The target is an integration host factor-like helix-two turn-helix domain-containing protein from an Actinomycetes bacterium. The site combines its N-terminal helix with nearby helices and loops, and the design is an 81-residue minibinder.

Target sequence: MSPALLTELRHEIASLCRQIASGQRSFVSLISLSESSRTAAESYVYVVKALEAEPRIGKVRARRIMTDIGIAERCNIGSLTAHQVEQLKAALHS

Starting binder: MFEEDVEKIEKSFSVFLAKNIKLKNANGGELSPKDMKEYDKDMKKFKKRVDKLIKKYPDEREDAEELWDLMQYLPKKTIFN

Predicted complex (target, then binder):
């Protein structure tokens, strides 16, 4: 068994957030993936962490969006309902 | 440093995970009641280590909480699958 599973998963989450911050990926593209299409990192990253990585969002606006929708701070991407995904997309469209 | 302390936890957890995967495989795909008791005891110790990490590095609280959530996820996928 690979002794580095936890390390690898943490590295992949950090890399994902850097990709969003650089514009290589978007938060909307991440939440639009189907469950079968997501990696473990894409499923287990916190919604707020991925959202705040967006250059035009940041920490304050990300938390305001989460509060307005009612998404818990430790909610991960894989736990979002279809309705919550729609609410997040609507909030970011403005 | 936060990442140095995280690395220590990660290394200890990797040994712990490997041990319990071997124990599960040796017992027909499930931990015995005795081994499950030790597993729970060790997970409580890991929680205390993460709590100390948060106390030592309060600005890193979110990353430490994420570490703990992943430490709960991996056994579900490798031991209790």
């Amino acid at each position: 068994m690979s002794p580095a599973l936890l390390t690898e998963l943490r590295h992949e989450i950090a890399s994902l957030c850097r990709q969003i911050a650089s514009g290589q990926r978007s938060f909307v593209s991440l939440i639009s993936l189907s469950e079968s299409s997501r990696t473990a990192a894409e499923s287990y990253v916190y919604v707020v962490k991925a959202l705040e990585a967006e250059p035009r969002i940041g920490k304050v606006r990300a938390r305001r969006i989460m509060t307005d929708i009612g998404i818990a701070e430790r909610c991960n991407i894989g736990s979002l309902t279809a309705h919550q995904v729609e609410q997040l997309k609507a909030a970011l469209h403005s | 440093m936060f990442e140095e302390d995280v690395e220590k936890i990660e290394k200890s957890f990797s040994v712990f995970l490997a041990k319990n995967i071997k124990l599960k495989n040796a017992n027909g795909g499930e931990l015995s009641p005795k081994d499950m008791k030790e597993y729970d005891k060790d997970m409580k110790k890991f929680k205390k280590r993460v709590d100390k990490l948060i106390k030592k590095y309060p600005d890193e609280r979110e990353d430490a909480e994420e570490l703990w959530d992943l430490m709960q996820y991996l056994p579900k996928k490798t031991i209790f699958n």

All structures and binding outcomes here come from computation, with nothing measured. Binder helices 1 and 3 face a hydrophobic patch on the target (L6, L9, I13, Y44, Y46) bordered by R10, K49, E73 and R74. Mutations are always in the binder and are made on the current lead, initially the starting design.

Trial 1 is E66F+L70F, both in helix 3. E66 lies against target I13 and Y46 and forms a salt bridge with K49, while L70 nestles among target L6, L9, R10, I13 and Y44. Once both phenylalanines are introduced, the design is predicted to become a much weaker binder. No reliable bound arrangement emerges, so there are no new contacts to read. Two rigid rings a turn apart may be too bulky, but neither can be blamed individually.

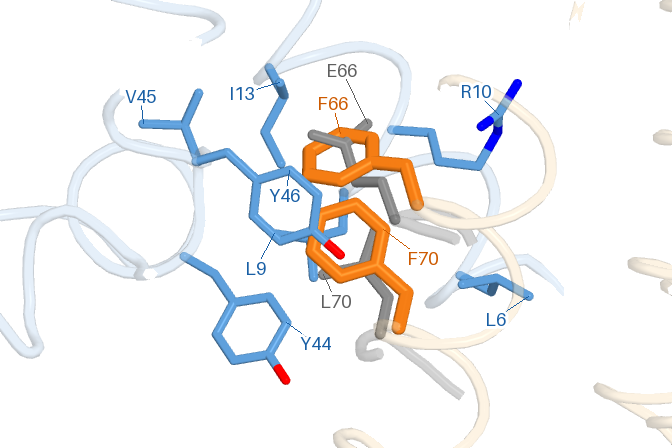
E66F+L70F beside target L6, I13, Y44 and Y46, with old side chains in gray, new ones in orange and target residues in blue. Here and below, any dashes link polar atoms that lie close in one sampled model; some don't hold up in repeat predictions, and the text doesn't count them.

Trial 2, F2L+L70M, changes a helix 1 residue that only grazes target R10, along with the leucine in the hydrophobic patch. Judged against the current lead, this variant's predicted hold is far looser. L2 makes no lasting contact. M70 keeps the leucine's neighbors and adds a backbone hydrogen bond to target Y44, but binder D63 loses its salt bridge to target K49. Flexible methionine may seat the helix differently, though F2L could also contribute.

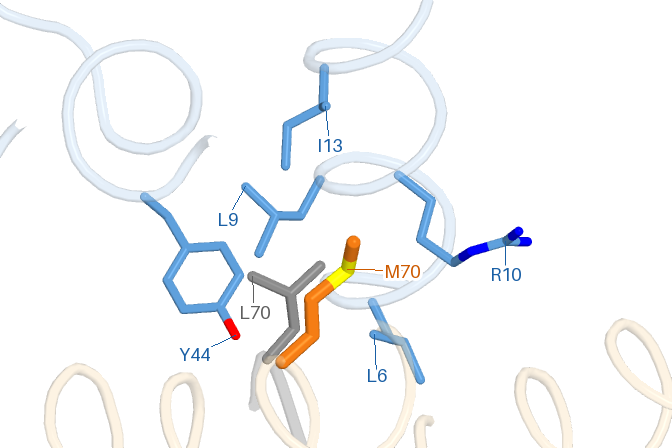
L70M among target L6, L9, R10, I13 and Y44.

Trial 3 is E66Q alone, removing the charge that pairs with target K49 beside I13 and Y46. Relative to the current lead, it makes the modelled interaction stronger. Q66 keeps the I13 and Y46 contacts and hydrogen bonds to the Y46 backbone, while binder E65 gains a salt bridge to target R74. An amide can donate a hydrogen bond where a carboxylate cannot, and is probably cheaper to bury here. E66Q is carried forward.

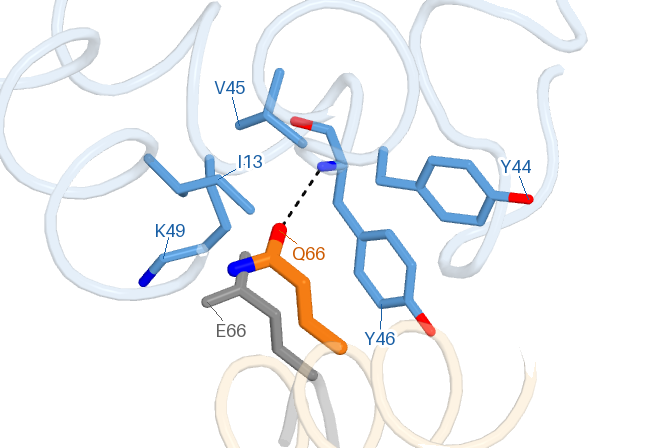
E66Q near target I13, Y46 and K49.

Trial 4, L70N, puts a small polar group where leucine meets target L6, L9, R10, I13 and Y44. With this mutation, the binder is expected to bind less strongly. N70 reaches only L9, and binder L74 loses its own contact with that residue. The likely cost is a hydrophobic patch left poorly covered.

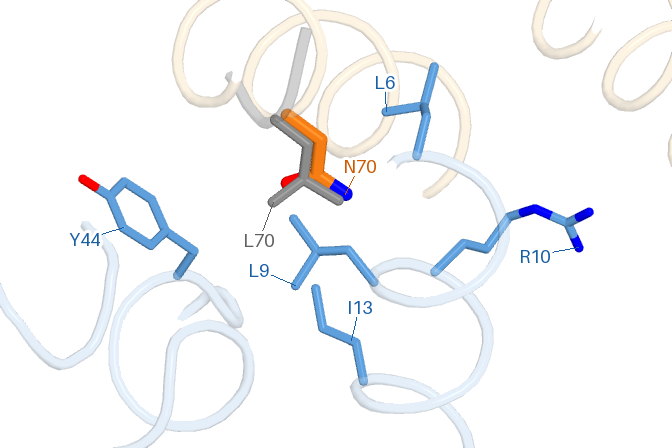
L70N with target L6, L9, R10, I13 and Y44.

Trial 5 is S14E+D69E. In helix 1, S14 touches target P3 and hydrogen bonds to its backbone. In helix 3, D69 rests on target Y46, hydrogen bonds to it and pairs with R74. With both glutamates in place, the design becomes a weaker binder in the prediction. E14 hydrogen bonds to the backbone of target L5, L6 and T7, but E69 merely brushes Y44, Y46 and N76. Either lost contacts at 69 or crowding at 14 could outweigh the new bonds.

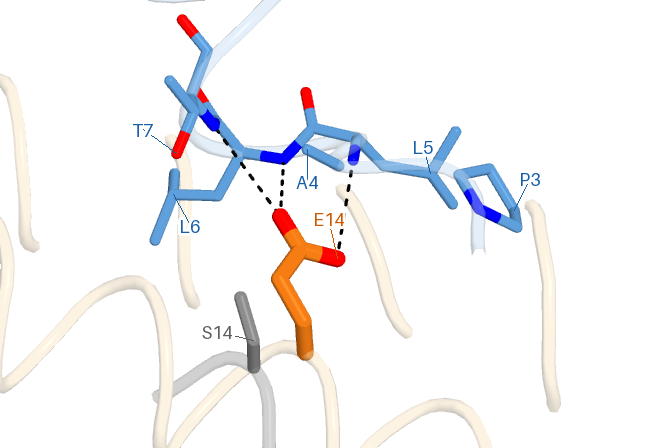
S14E alongside target P3 through T7.

Trial 6, S14A+E62I, replaces that same serine by target P3, plus a helix 3 glutamate that pairs with target K49 and R63 but also sits near the acidic E52 and E73. Compared with the current lead, the variant's computed grip is firmer. A14 only skims target S2 and P3, while I62 lies against Y46, K49 and E73. Trading mixed electrostatics for nonpolar contact plausibly helps, even though binder D69 loses its bridge to target R74. The credit cannot be divided, and both mutations join E66Q in the lead.

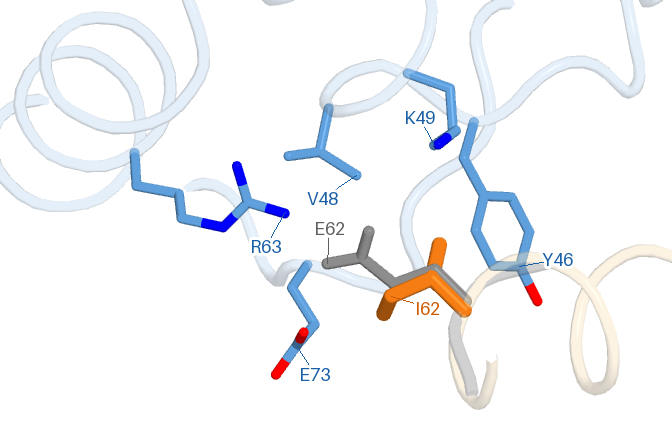
E62I near target Y46, K49, R63 and E73.

Trial 7 is Q66W, replacing the amide that touches target I13 and Y46 and bonds to the Y46 backbone. It makes the predicted interaction much weaker than the current lead's. W66 reaches further, adding target L6, L9 and R10, but binder E65 loses its packing and backbone hydrogen bond with Y46. The indole probably intrudes on the space around binder L70, so touching more residues need not mean fitting better.

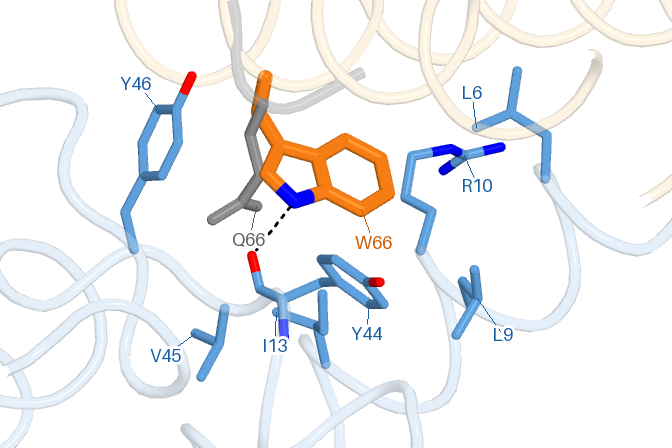
Q66W with target L6, L9, R10, I13, Y44 and Y46.

Trial 8 is A18V+L67R. A18 in helix 1 touches target S2, and L67 in helix 3 rests against target L6 and R10. If the binder carries both, it is predicted to bind far less strongly. The modelling finds no dependable placement for it. An arginine between a leucine and another arginine is chemically unfavorable, but the added bulk of V18 remains a suspect too.

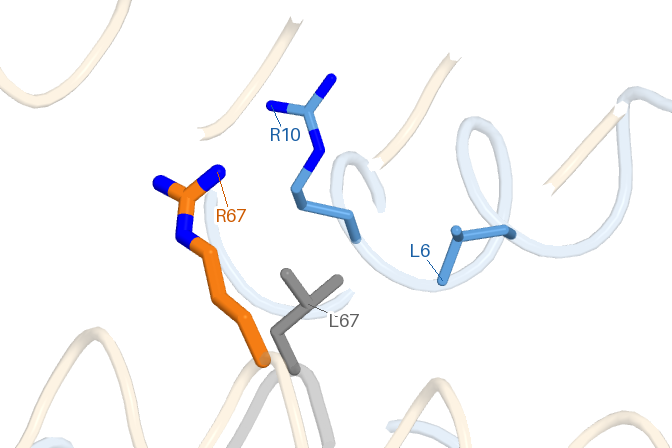
L67R next to target L6 and R10.

Trial 9, D59E+T78Y, alters a loop residue with no persistent target contact and a helix 3 threonine that just reaches target L5. Once these are introduced, predicted binding is about the same. E59 still has no regular partner, while Y78 and binder L17 now both lie against target L5. Extra contact at this edge seems to add little, and neither mutation is kept.

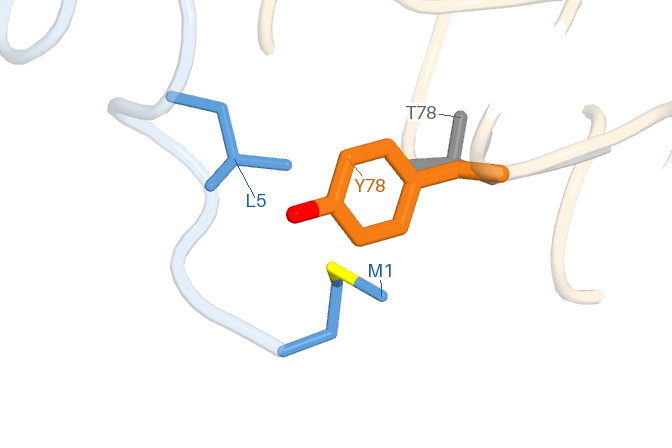
T78Y near target M1 and L5.

Trial 10 is I62E+Q66E, restoring the original glutamates where I62 touches target Y46, K49 and E73 and Q66 contacts I13 and Y46. Judged against the current lead, the modelled hold is far looser. E62 pairs with target R63 but sits near E73, and E66 regains K49 while giving up the Y46 backbone bond. Since A14 is still present, it cannot sustain the gains alone. Neutral side chains appear to suit this stretch better than acids, despite the salt bridges on offer.

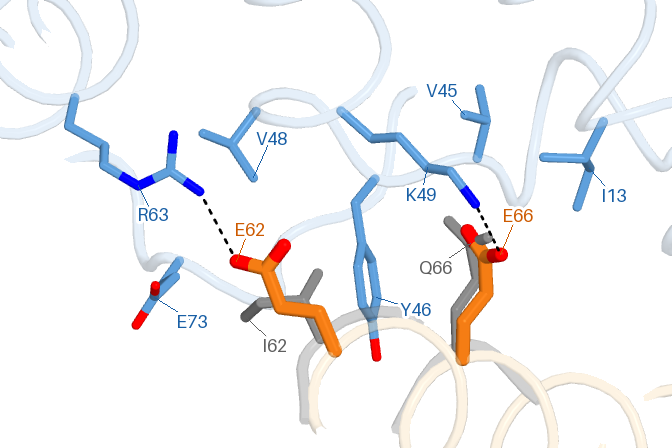
I62E+Q66E with target I13, Y46, K49, R63 and E73.

Trial 11, D63E, lengthens the helix 3 acid that pairs with target K49. Relative to the current lead, the computed interaction is neither appreciably stronger nor weaker. E63 pairs with target R10 instead, so one salt bridge apparently substitutes for another. The lead keeps D63.

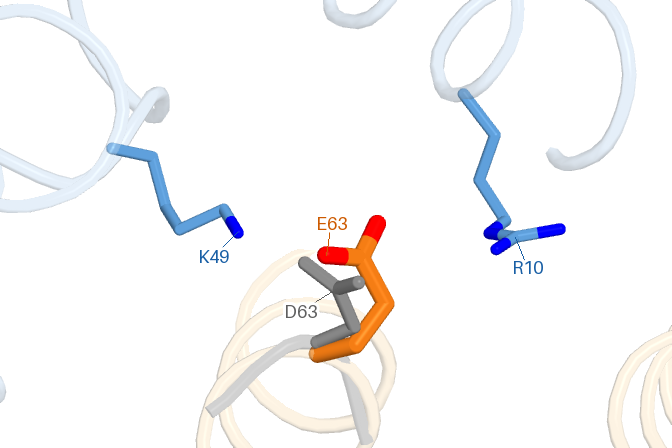
D63E with target R10 and K49.

Trial 12 is E3D+L70W. E3 in helix 1 forms a salt bridge with target R10, and L70 contacts target L6, L9, R10, I13 and Y44. Changed this way, the binder is expected to bind much less strongly. The shorter D3 hardly reaches R10. W70 picks up target A41 but leaves L6 and R10, suggesting that the ring cannot sit where leucine does. Either mutation could account for the drop.

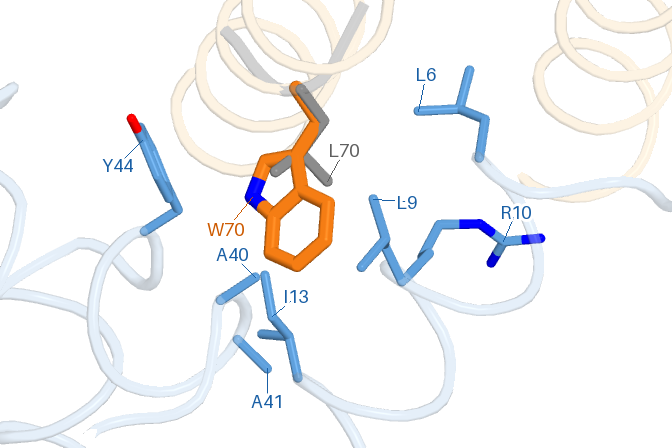
L70W among target L6, L9, R10, I13, A41 and Y44.

Trial 13 is L70E alone, placing an acid in that same hydrophobic spot beside target R10. Once it is introduced, the design is predicted to be a far weaker binder. E70 does pair with R10, but loses target L6 and Y44, and binder E3 and V6 lose their own R10 contacts. The new bridge seems to displace an existing one while forcing a charge into nonpolar surroundings.

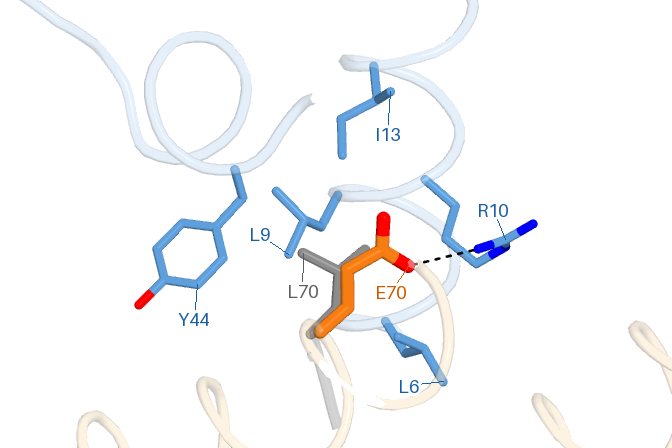
L70E with target L6, L9, R10, I13 and Y44.

Trial 14, A14L, enlarges the alanine that lightly touches target S2 and P3. Against the current lead, the variant's predicted hold is much looser. L14 presses on target P3, while across the interface the binder loses the D63 bridge to target K49 and the Q66 bond to the Y46 backbone. A bulky residue here may shift the whole binder, which would also fit the earlier glutamate result.

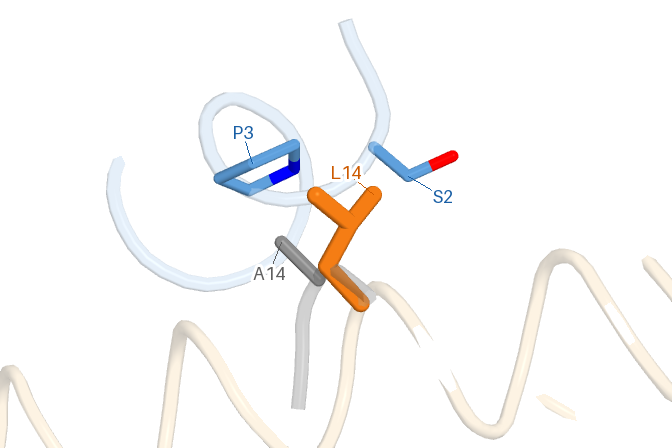
A14L beside target S2 and P3.

Trial 15 is E7Q, neutralizing a helix 1 residue with no sustained target contact. It leaves the modelled interaction essentially unchanged. Q7 finds no partner either, so the charge here probably matters little. The mutation is not retained.

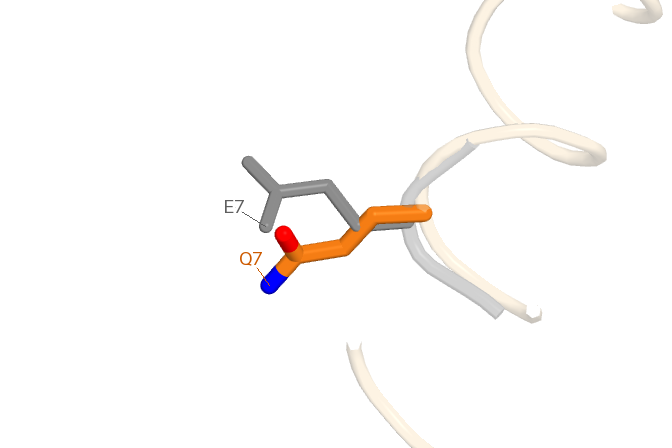
E7Q, with no target residue close enough to be drawn.

Trial 16 is R61A+D69N, both in helix 3. R61 pairs with target E73 while lying near R74, and D69 touches and hydrogen bonds to target Y46. With both changes, the binder is predicted to bind less strongly. A61 only grazes R74, and N69 keeps the hydrogen bond but loses the packing. Binder E65 and Q66 also lose their hydrogen bonds to Y46. The network around that tyrosine seems to loosen, though either mutation could be responsible.

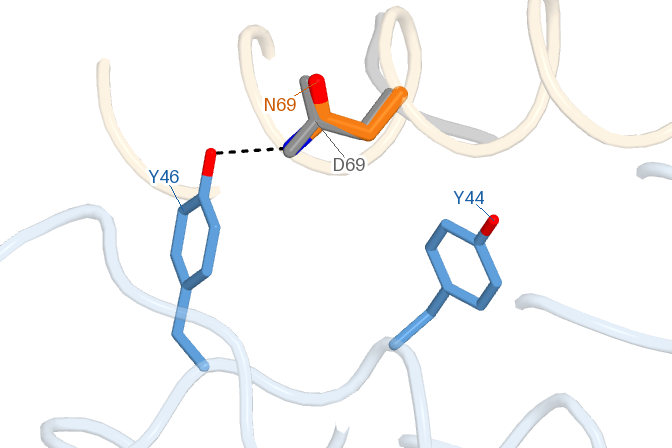
D69N near target Y44 and Y46.

Trial 17, E10K, reverses the charge of a helix 1 residue that touches target L6, hydrogen bonds to T7 and pairs with R10. Once lysine is introduced, the design becomes a weaker binder in the model. K10 keeps the L6 and T7 contacts but now puts a positive charge beside target R10, and binder V6 loses contact with that arginine. Swapping attraction for repulsion is the likely cause.

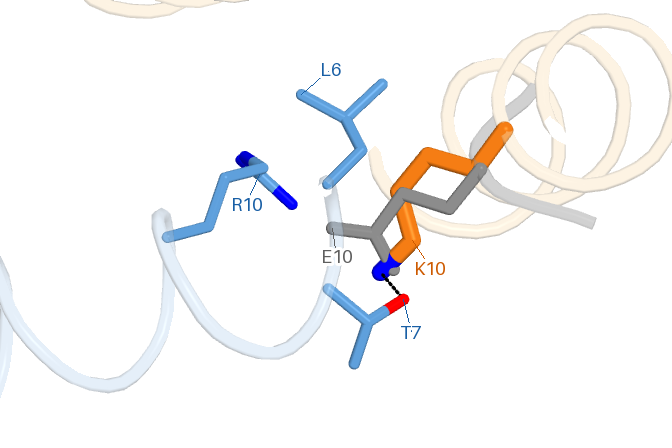
E10K with target L6, T7 and R10.

The best design overall is the lead from trial 6, S14A+E62I+E66Q, which is predicted to bind far better than the start and has a confidently modelled interface.

Final binder: MFEEDVEKIEKSFAVFLAKNIKLKNANGGELSPKDMKEYDKDMKKFKKRVDKLIKKYPDERIDAEQLWDLMQYLPKKTIFN

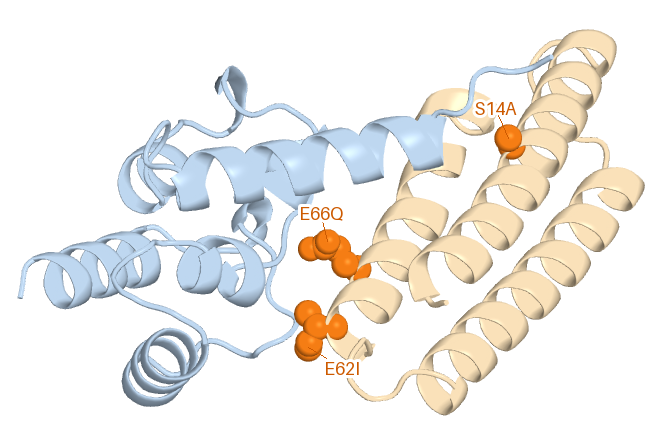
The whole final complex, with the target in pale blue, the binder in pale orange and side chains that differ from the start as orange spheres.

For this target, the predictions favor a hydrophobic center built on leucine at binder position 70, where every replacement tried fares worse, alone or paired. Binder F13, L67, M71, Y73 and L74 complete the cover over target L5, L6, L9 and Y44, though only L67 among them is varied. Around target Y46 they favor a neutral amide at 66 and, less certainly, isoleucine at 62 and aspartate at 69. Target R10 is best met by acids at the rim, binder E10 and probably E3, and position 14 should stay small. Positions 7, 59, 63 and 78 tolerate the changes tried. Avoid large aromatics at 66 or 70, polar or charged groups at 70, positive charge beside target R10, and acids at 62 and 66 together, even when they offer salt bridges.